# Substitutions in a minibinder against the fluoride channel FluC

A tryptophan near the N-terminus stands out in the largely helical, hydrophobic site on the target, the fluoride-specific ion channel FluC from Chitinophagaceae. All structures and binding effects described here are computed, not measured.

Target sequence: MKAFLWVGLGGAMGSMLRFALQYFFNVGAFPWGTLGVNLAGCLLMGLFWGLADRGSMPDSGRQLLMSGFCGGFTTLSAFSQESNALLQQQRNLSFFLYAAGTFLGGLLATFAGYKAIPS

Starting binder, 68 residues: QNKEEVKSQLKDEFQRPQNVAIAVVEAAEEEADGDDEEEVEELKEVAKFVLPFTKTVYKLILKRAEAQ

A model of the two together, with the target as the first chain:
Amino acid sequence: MKAFLWVGLGGAMGSMLRFALQYFFNVGAFPWGTLGVNLAGCLLMGLFWGLADRGSMPDSGRQLLMSGFCGGFTTLSAFSQESNALLQQQRNLSFFLYAAGTFLGGLLATFAGYKAIPS
Amino acid sequence: QNKEEVKSQLKDEFQRPQNVAIAVVEAAEEEADGDDEEEVEELKEVAKFVLPFTKTVYKLILKRAEAQ
């Protein structure tokens, strides 16, 4: 039961910060804000994953930070909407770079975050 | 987008986290008995930061929108 409360608090803070960063940085023709929050969220997830593997994070911390904050801070739905908008604008190069950058960048960022925590 | 629409969107986007924080505190207080009292206090402490955090973020965004 309390797990949902931790996740809710984290999600509220994560989604609010994501909205702010998108507002500040999604101002031009390319969604830099959405790219940034997704990459940073993947990096943070890797860091939290590494801390959790070391036993340095209690269950409430995983619920607050990993499920909650990172869950609210990253967004597949905004990425999907923006990707489709790029295709509808016939900006195919921008679409490819955005999709590849998000997918590959996210994988690398999570891996880098995980490896940054020494075992 | 005109400034009235931006302000309306900002108010909506920042009221939700505050409502979540209030609901979490109320739920934690209903469950505050016996063996989980320490976790409830931790929940309350984290929830306390949501309000000032949201106000700070809200003010920064509004200041940027009014400057443009």

The binder lays two helices along the site, from target Lys2 and Trp6, past Met16, to Phe19, Tyr23 and Phe24. Each trial modifies the running best, initially the starting design, and is compared with it.

## Trial 1: p.Val20Phe + p.Ala47Met

With p.Val20Phe + p.Ala47Met, the modelled interaction gets weaker. Binder Val20 in helix 1 originally meets target Ala12, and Ala47 in helix 2 meets target Leu9. The variant cannot be placed reliably, perhaps because the larger side chains crowd the interface.

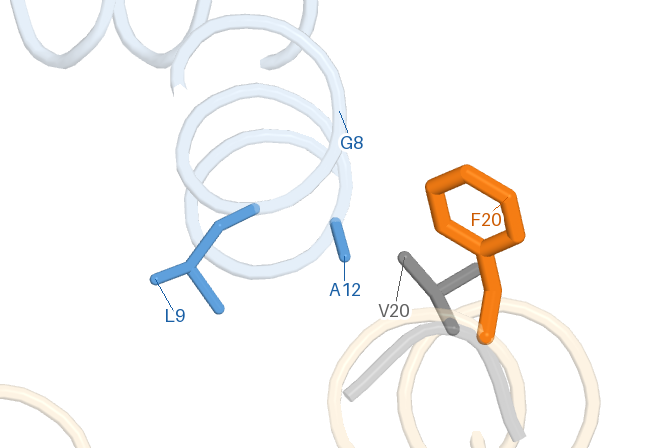
Substitution p.Val20Phe beside target Gly8, Leu9 and Ala12, with the old side chain gray, the new one orange and target residues blue. Throughout, dashed lines are the polar contacts of just the one model drawn; the text follows the consensus of the predictions, so the two can differ.

## Trial 2: p.Glu39Gln

The calculation disfavors p.Glu39Gln. Binder Glu39 in helix 2 lies against target Lys2 and hydrogen-bonds to Trp6. Glutamine has a similar shape but yields no dependable binding geometry, suggesting that negative charge near the lysine matters.

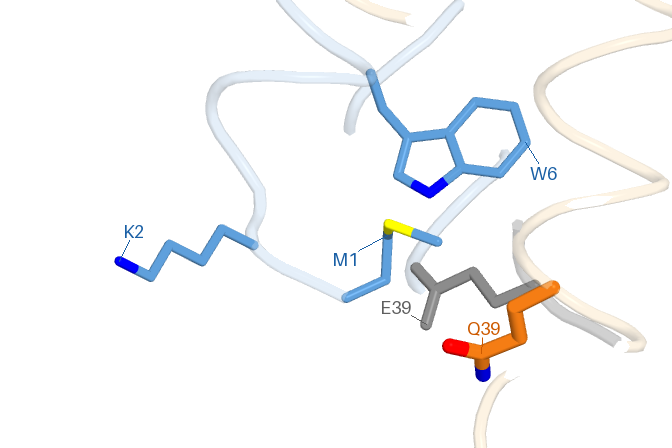
Substitution p.Glu39Gln with target Met1, Lys2 and Trp6.

## Trial 3: p.Asp36Pro + p.Leu43Val

Predicted affinity is lower for p.Asp36Pro + p.Leu43Val. Asp36 in the binder's loop forms a salt bridge with target Lys2, while Leu43 in helix 2 covers target Leu5 and Trp6. The variant's placement is uncertain; lost charge, a constrained loop or shorter reach could each contribute.

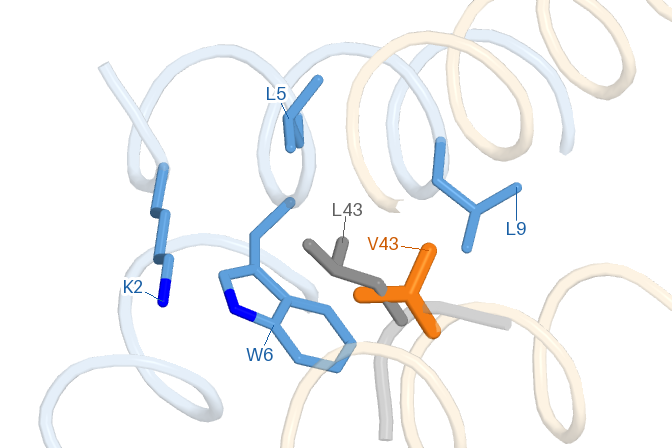
Substitution p.Leu43Val among target Lys2, Leu5, Trp6 and Leu9.

## Trial 4: p.Glu13Leu + p.Glu39Val

The pair p.Glu13Leu + p.Glu39Val is predicted to be damaging. Binder Glu13 in helix 1 rests on target Phe19, a plausible partner for leucine, but valine cannot reproduce Glu39's hydrogen bond to target Trp6. No reliable complex emerges to show the new contacts.

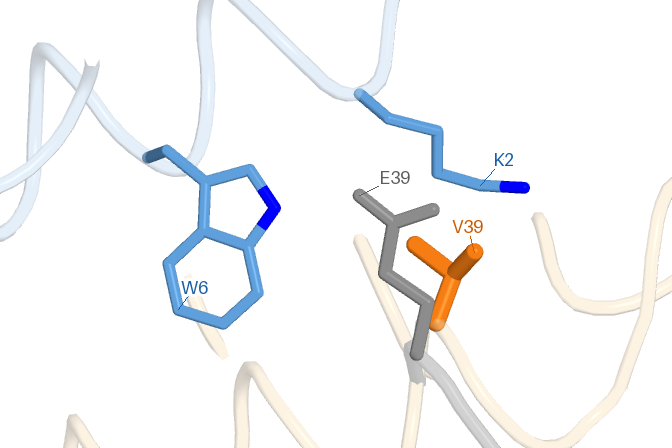
Substitution p.Glu39Val near target Lys2 and Trp6.

## Trial 5: p.Glu13Met + p.Glu39Phe

The variant p.Glu13Met + p.Glu39Phe is inferior by the score. Its nonpolar side chains could in principle suit target Phe19 and Trp6, yet it docks without a clear orientation. Loss of binder Glu39 is a plausible cause shared with trials 2 and 4.

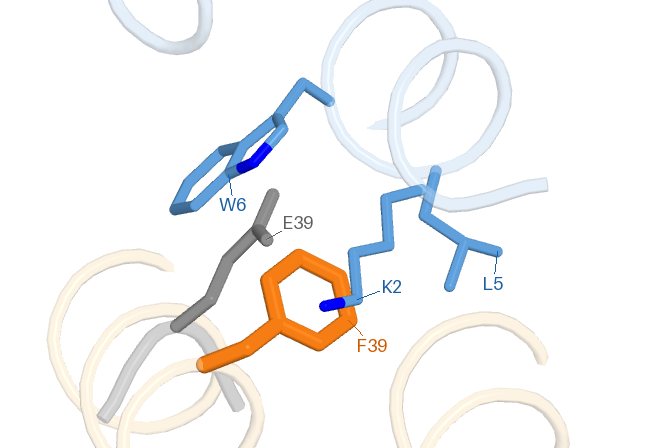
Substitution p.Glu39Phe beside target Lys2, Leu5 and Trp6.

## Trial 6: p.Phe14Tyr + p.Leu43Ile

Predicted affinity is essentially unchanged by p.Phe14Tyr + p.Leu43Ile, and the pair is not kept. Binder Ile43 preserves the contacts with target Leu5 and Trp6. In helix 1, Phe14 touches target Met16 and Phe19, whereas the more polar tyrosine finds no lasting partner. Binder Leu10 also leaves Phe19.

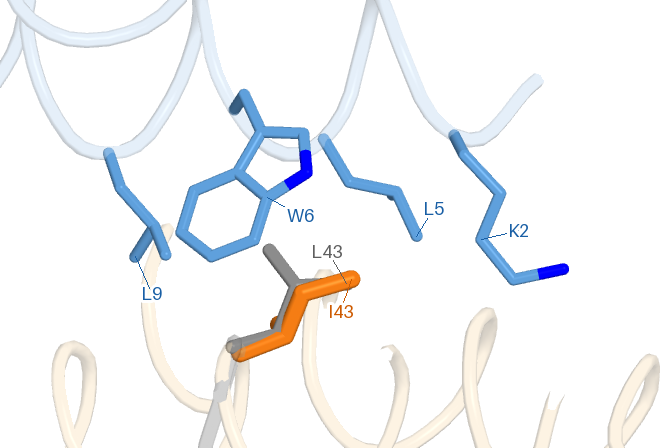
Substitution p.Leu43Ile with target Lys2, Leu5, Trp6 and Leu9.

## Trial 7: p.Pro17Asn + p.Ala27Ile

With p.Pro17Asn + p.Ala27Ile, the modelled interaction gets stronger, giving a new running best. In binder helix 1, Pro17 touches target Met16; asparagine instead meets target Ala12 and hydrogen-bonds to its backbone. Ile27 offers target Leu5 more nonpolar surface than alanine. Either change, including removing proline from a helix, may outweigh losses such as binder Glu31's salt bridge to target Lys2.

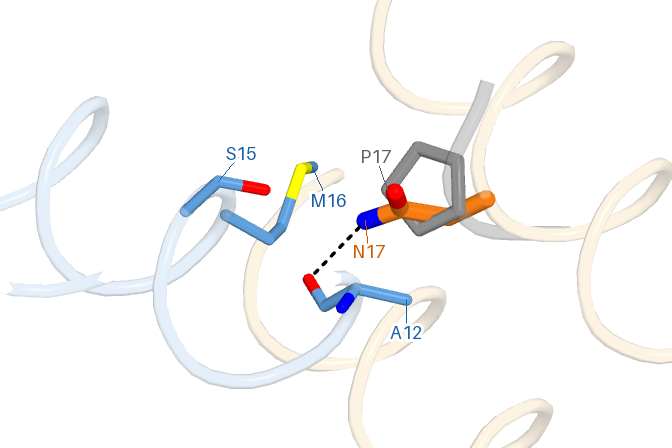
Substitution p.Pro17Asn near target Ala12, Ser15 and Met16.

## Trial 8: p.Phe53Leu + p.Arg64Met

The calculation strongly disfavors p.Phe53Leu + p.Arg64Met. In binder helix 2, Phe53 contacts target Met13, and Arg64 lies against target Tyr23 and Phe24. The variant has no trustworthy placement, possibly because it gives up an aromatic ring beside methionine and a cation beside aromatic rings.

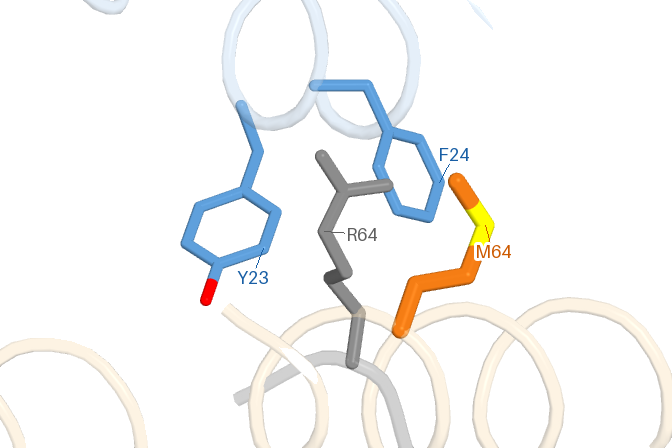
Substitution p.Arg64Met, overlaid on the earlier design's pose, with target Tyr23 and Phe24.

## Trial 9: p.Ile61Val

Predicted affinity is higher with p.Ile61Val, which is carried forward. The shorter side chain in helix 2 keeps target Ala20 and Tyr23 but releases Phe19, as does binder Glu13. Binder Phe14 now reaches target Met16, and Val20 reaches target Gly8, so trimming may let the helices settle more favorably.

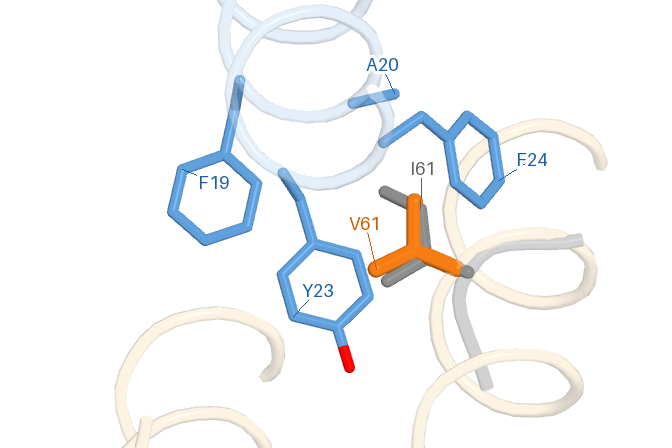
Substitution p.Ile61Val among target Phe19, Ala20, Tyr23 and Phe24.

## Trial 10: p.Val24Leu + p.Leu43Arg

The pair p.Val24Leu + p.Leu43Arg is predicted to be severely damaging. Binder position 24 in helix 1 exchanges target Leu5 and Leu9 for Gly8. Arg43 keeps target Trp6 but loses Leu5 and Lys2, whose charge may repel it. Binder Asn17 also loses its hydrogen bond to the target backbone.

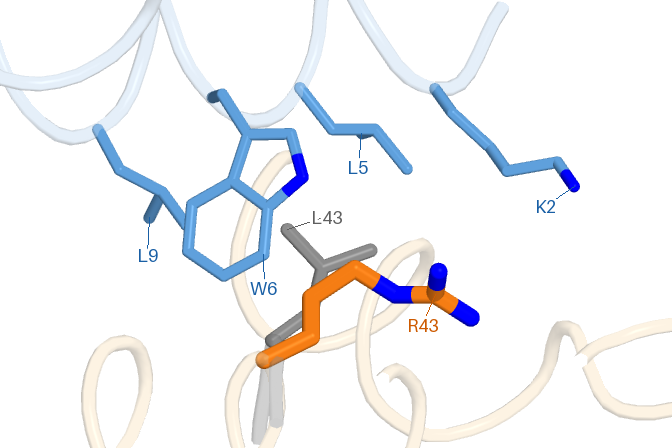
Substitution p.Leu43Arg beside target Lys2, Leu5, Trp6 and Leu9.

## Trial 11: p.Leu10Ala + p.Gln68Ile

The pair p.Leu10Ala + p.Gln68Ile is predicted to be tolerated, leaving the running best unchanged. Alanine in helix 1 still touches target Phe19, while the terminal isoleucine forfeits glutamine's hydrogen bond to target Tyr23. Gains elsewhere, including binder Glu13 against Phe19, may compensate.

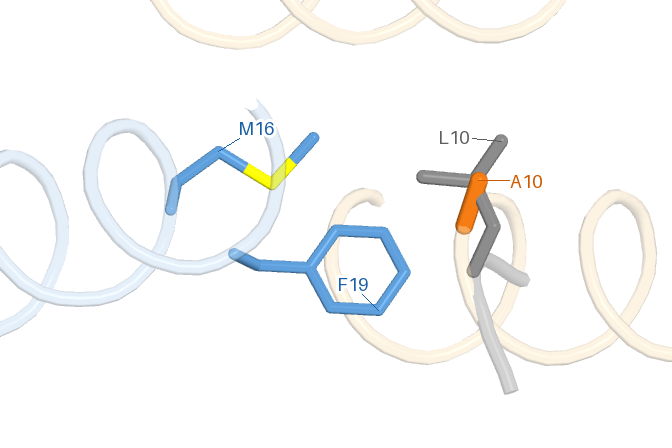
Substitution p.Leu10Ala with target Met16 and Phe19.

## Trial 12: p.Val20Met + p.Val24Leu

The variant p.Val20Met + p.Val24Leu is inferior by the score. Binder position 20 shifts from target Gly8 to Ala12, and Leu24 adds Gly8 to target Leu5 and Leu9. Binder Gln9 loses target Phe19 and Val46 loses target Leu9, suggesting that extra bulk disturbs the wider fit.

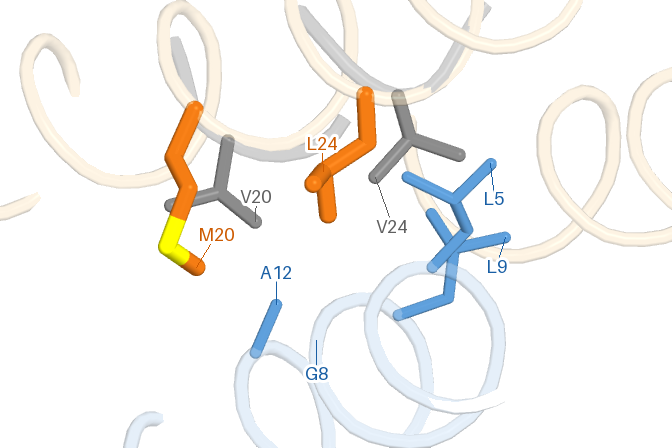
Substitutions p.Val20Met + p.Val24Leu near target Leu5, Gly8, Leu9 and Ala12.

## Trial 13: p.Phe53Ser

With p.Phe53Ser, predicted affinity is lower. The binder's phenylalanine spans target Met13 and Leu17, whereas small, polar serine only grazes Met13. Lost hydrophobic cover is a likely cause, and binder Asn17's hydrogen bond to target Ala12 disappears too.

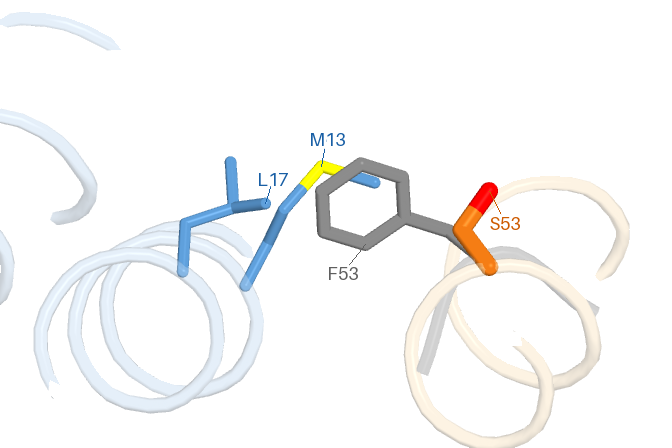
Substitution p.Phe53Ser beside target Met13 and Leu17.

## Trial 14: p.Glu39Lys + p.Glu42Asn

The calculation disfavors p.Glu39Lys + p.Glu42Asn. Both glutamates in binder helix 2 lie against target Trp6, which their replacements scarcely reach. Position 39 loses its hydrogen bond to that ring and its contact with target Lys2, consistent with a preference for negative charge.

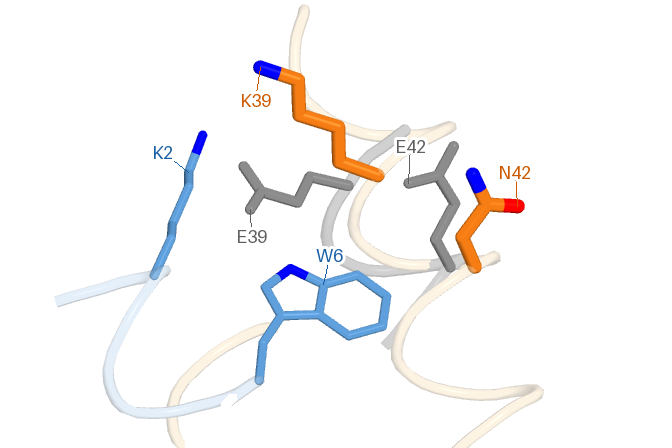
Substitutions p.Glu39Lys + p.Glu42Asn with target Lys2 and Trp6.

## Trial 15: p.Val24Leu

With p.Val24Leu alone, the modelled interaction gets much weaker. Leucine retains target Leu5 and Leu9 and adds Gly8, but binder Asn17 moves from target Ala12 to Met16, losing its hydrogen bond. Leucine may wedge helix 1 out of position. That bond is also lost in trial 10, but not in the milder trial 12.

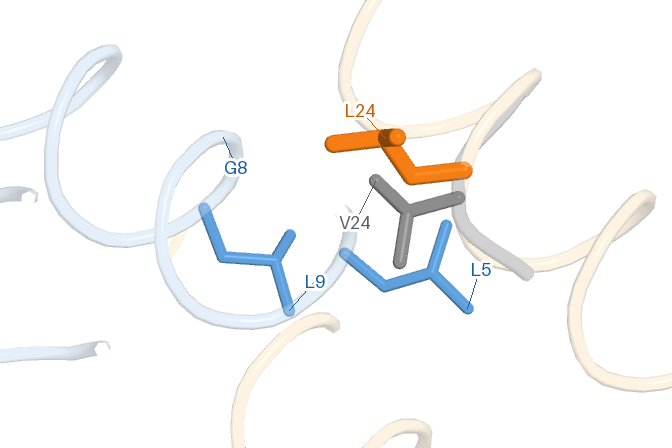
Substitution p.Val24Leu among target Leu5, Gly8 and Leu9.

## Trial 16: p.Val57Ile + p.Ala65Ile

The variant p.Val57Ile + p.Ala65Ile is far superior by the score and becomes the running best. In binder helix 2, Ile57 keeps target Met16 and adds Leu17, which binder Phe53 releases. Ile65 presents a larger side chain to target Tyr23. Fuller hydrophobic packing probably helps, though the individual contributions are not separated.

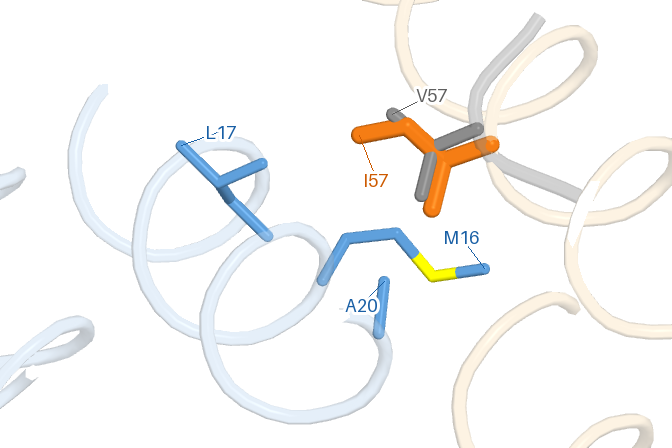
Substitution p.Val57Ile near target Met16, Leu17 and Ala20.

## Trial 17: p.Leu60Glu + p.Ile65Thr

Predicted affinity is much lower for p.Leu60Glu + p.Ile65Thr. Binder position 60 in helix 2 only brushes target Phe24, before and after. Thr65 replaces nonpolar contact with a hydrogen bond to target Tyr23. That exchange, or a new charge near a hydrophobic surface, may be costly.

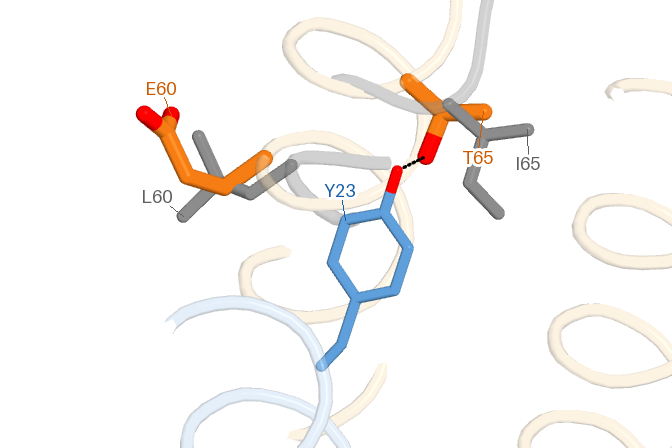
Substitutions p.Leu60Glu + p.Ile65Thr with target Tyr23.

## Trial 18: p.Val20Ile + p.Glu42Trp

The pair p.Val20Ile + p.Glu42Trp is predicted to be damaging. Binder position 20 still meets target Gly8, and position 42 still meets target Trp6. Both side chains grow, but the unchanged contacts do not explain the result.

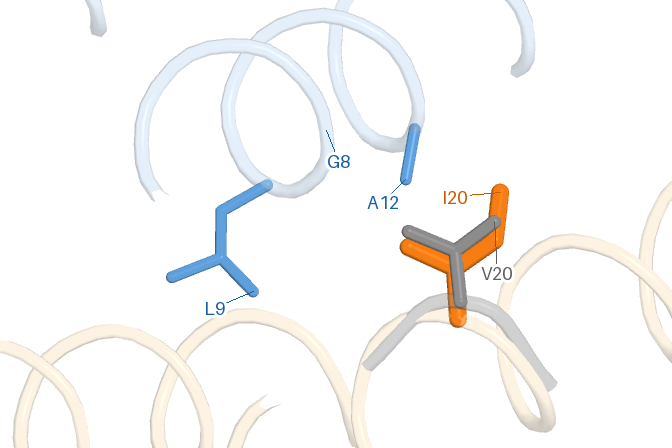
Substitution p.Val20Ile beside target Gly8, Leu9 and Ala12.

## Trial 19: p.Val6Leu + p.Glu42Phe

The calculation strongly disfavors p.Val6Leu + p.Glu42Phe. Binder Val6 in helix 1 rests on target Tyr23, which leucine hardly touches. Phe42 stays against target Trp6, but binder Glu39 loses its packing there and Leu43 leaves target Lys2. The added ring may disturb its neighbors, although its effect is not isolated.

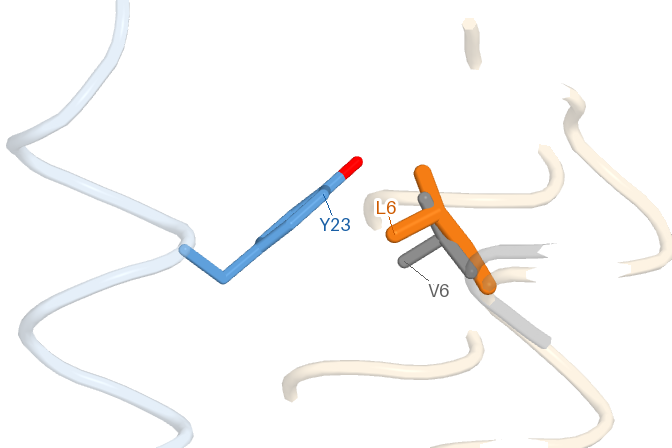
Substitution p.Val6Leu near target Tyr23.

## The final design and the target's preferences

The overall best comes from trial 16 and carries p.Pro17Asn + p.Ala27Ile + p.Val57Ile + p.Ile61Val + p.Ala65Ile. Its interface is modelled with confidence, and its predicted affinity is far higher than the starting design's.

Final sequence: QNKEEVKSQLKDEFQRNQNVAIAVVEIAEEEADGDDEEEVEELKEVAKFVLPFTKTIYKLVLKRIEAQ

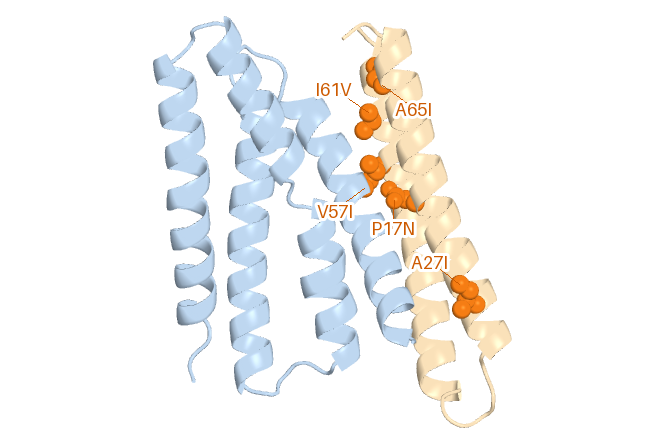
The final complex, with the target pale blue, the binder pale orange and side chains that differ from the start as orange spheres.

The predictions favor a hydrophobic binder face with an acidic end. Binder Glu31 and Asp36 pair with target Lys2, while Glu39 hydrogen-bonds to target Trp6, supported by binder Glu42 and leucine or possibly isoleucine at 43. On helix 1, compact valines at 20 and 24 suit the surface around target Gly8. Asn17, which hydrogen-bonds to target Ala12 and Ser15, is favored together with Ile27 against target Leu5.

On helix 2, the favored arrangement puts aromatic Phe53 on target Met13, Ile57 on target Met16 and Leu17, the smaller Val61 on target Ala20, and Arg64 and Ile65 on target Tyr23.

The calculations argue most directly against neutralizing binder Glu39, lengthening Val24 and making Phe53 small and polar. Paired substitutions also caution against extra bulk at binder position 20, aromatic rings at 42, positive charge at 43, and polar side chains at 60 and 65.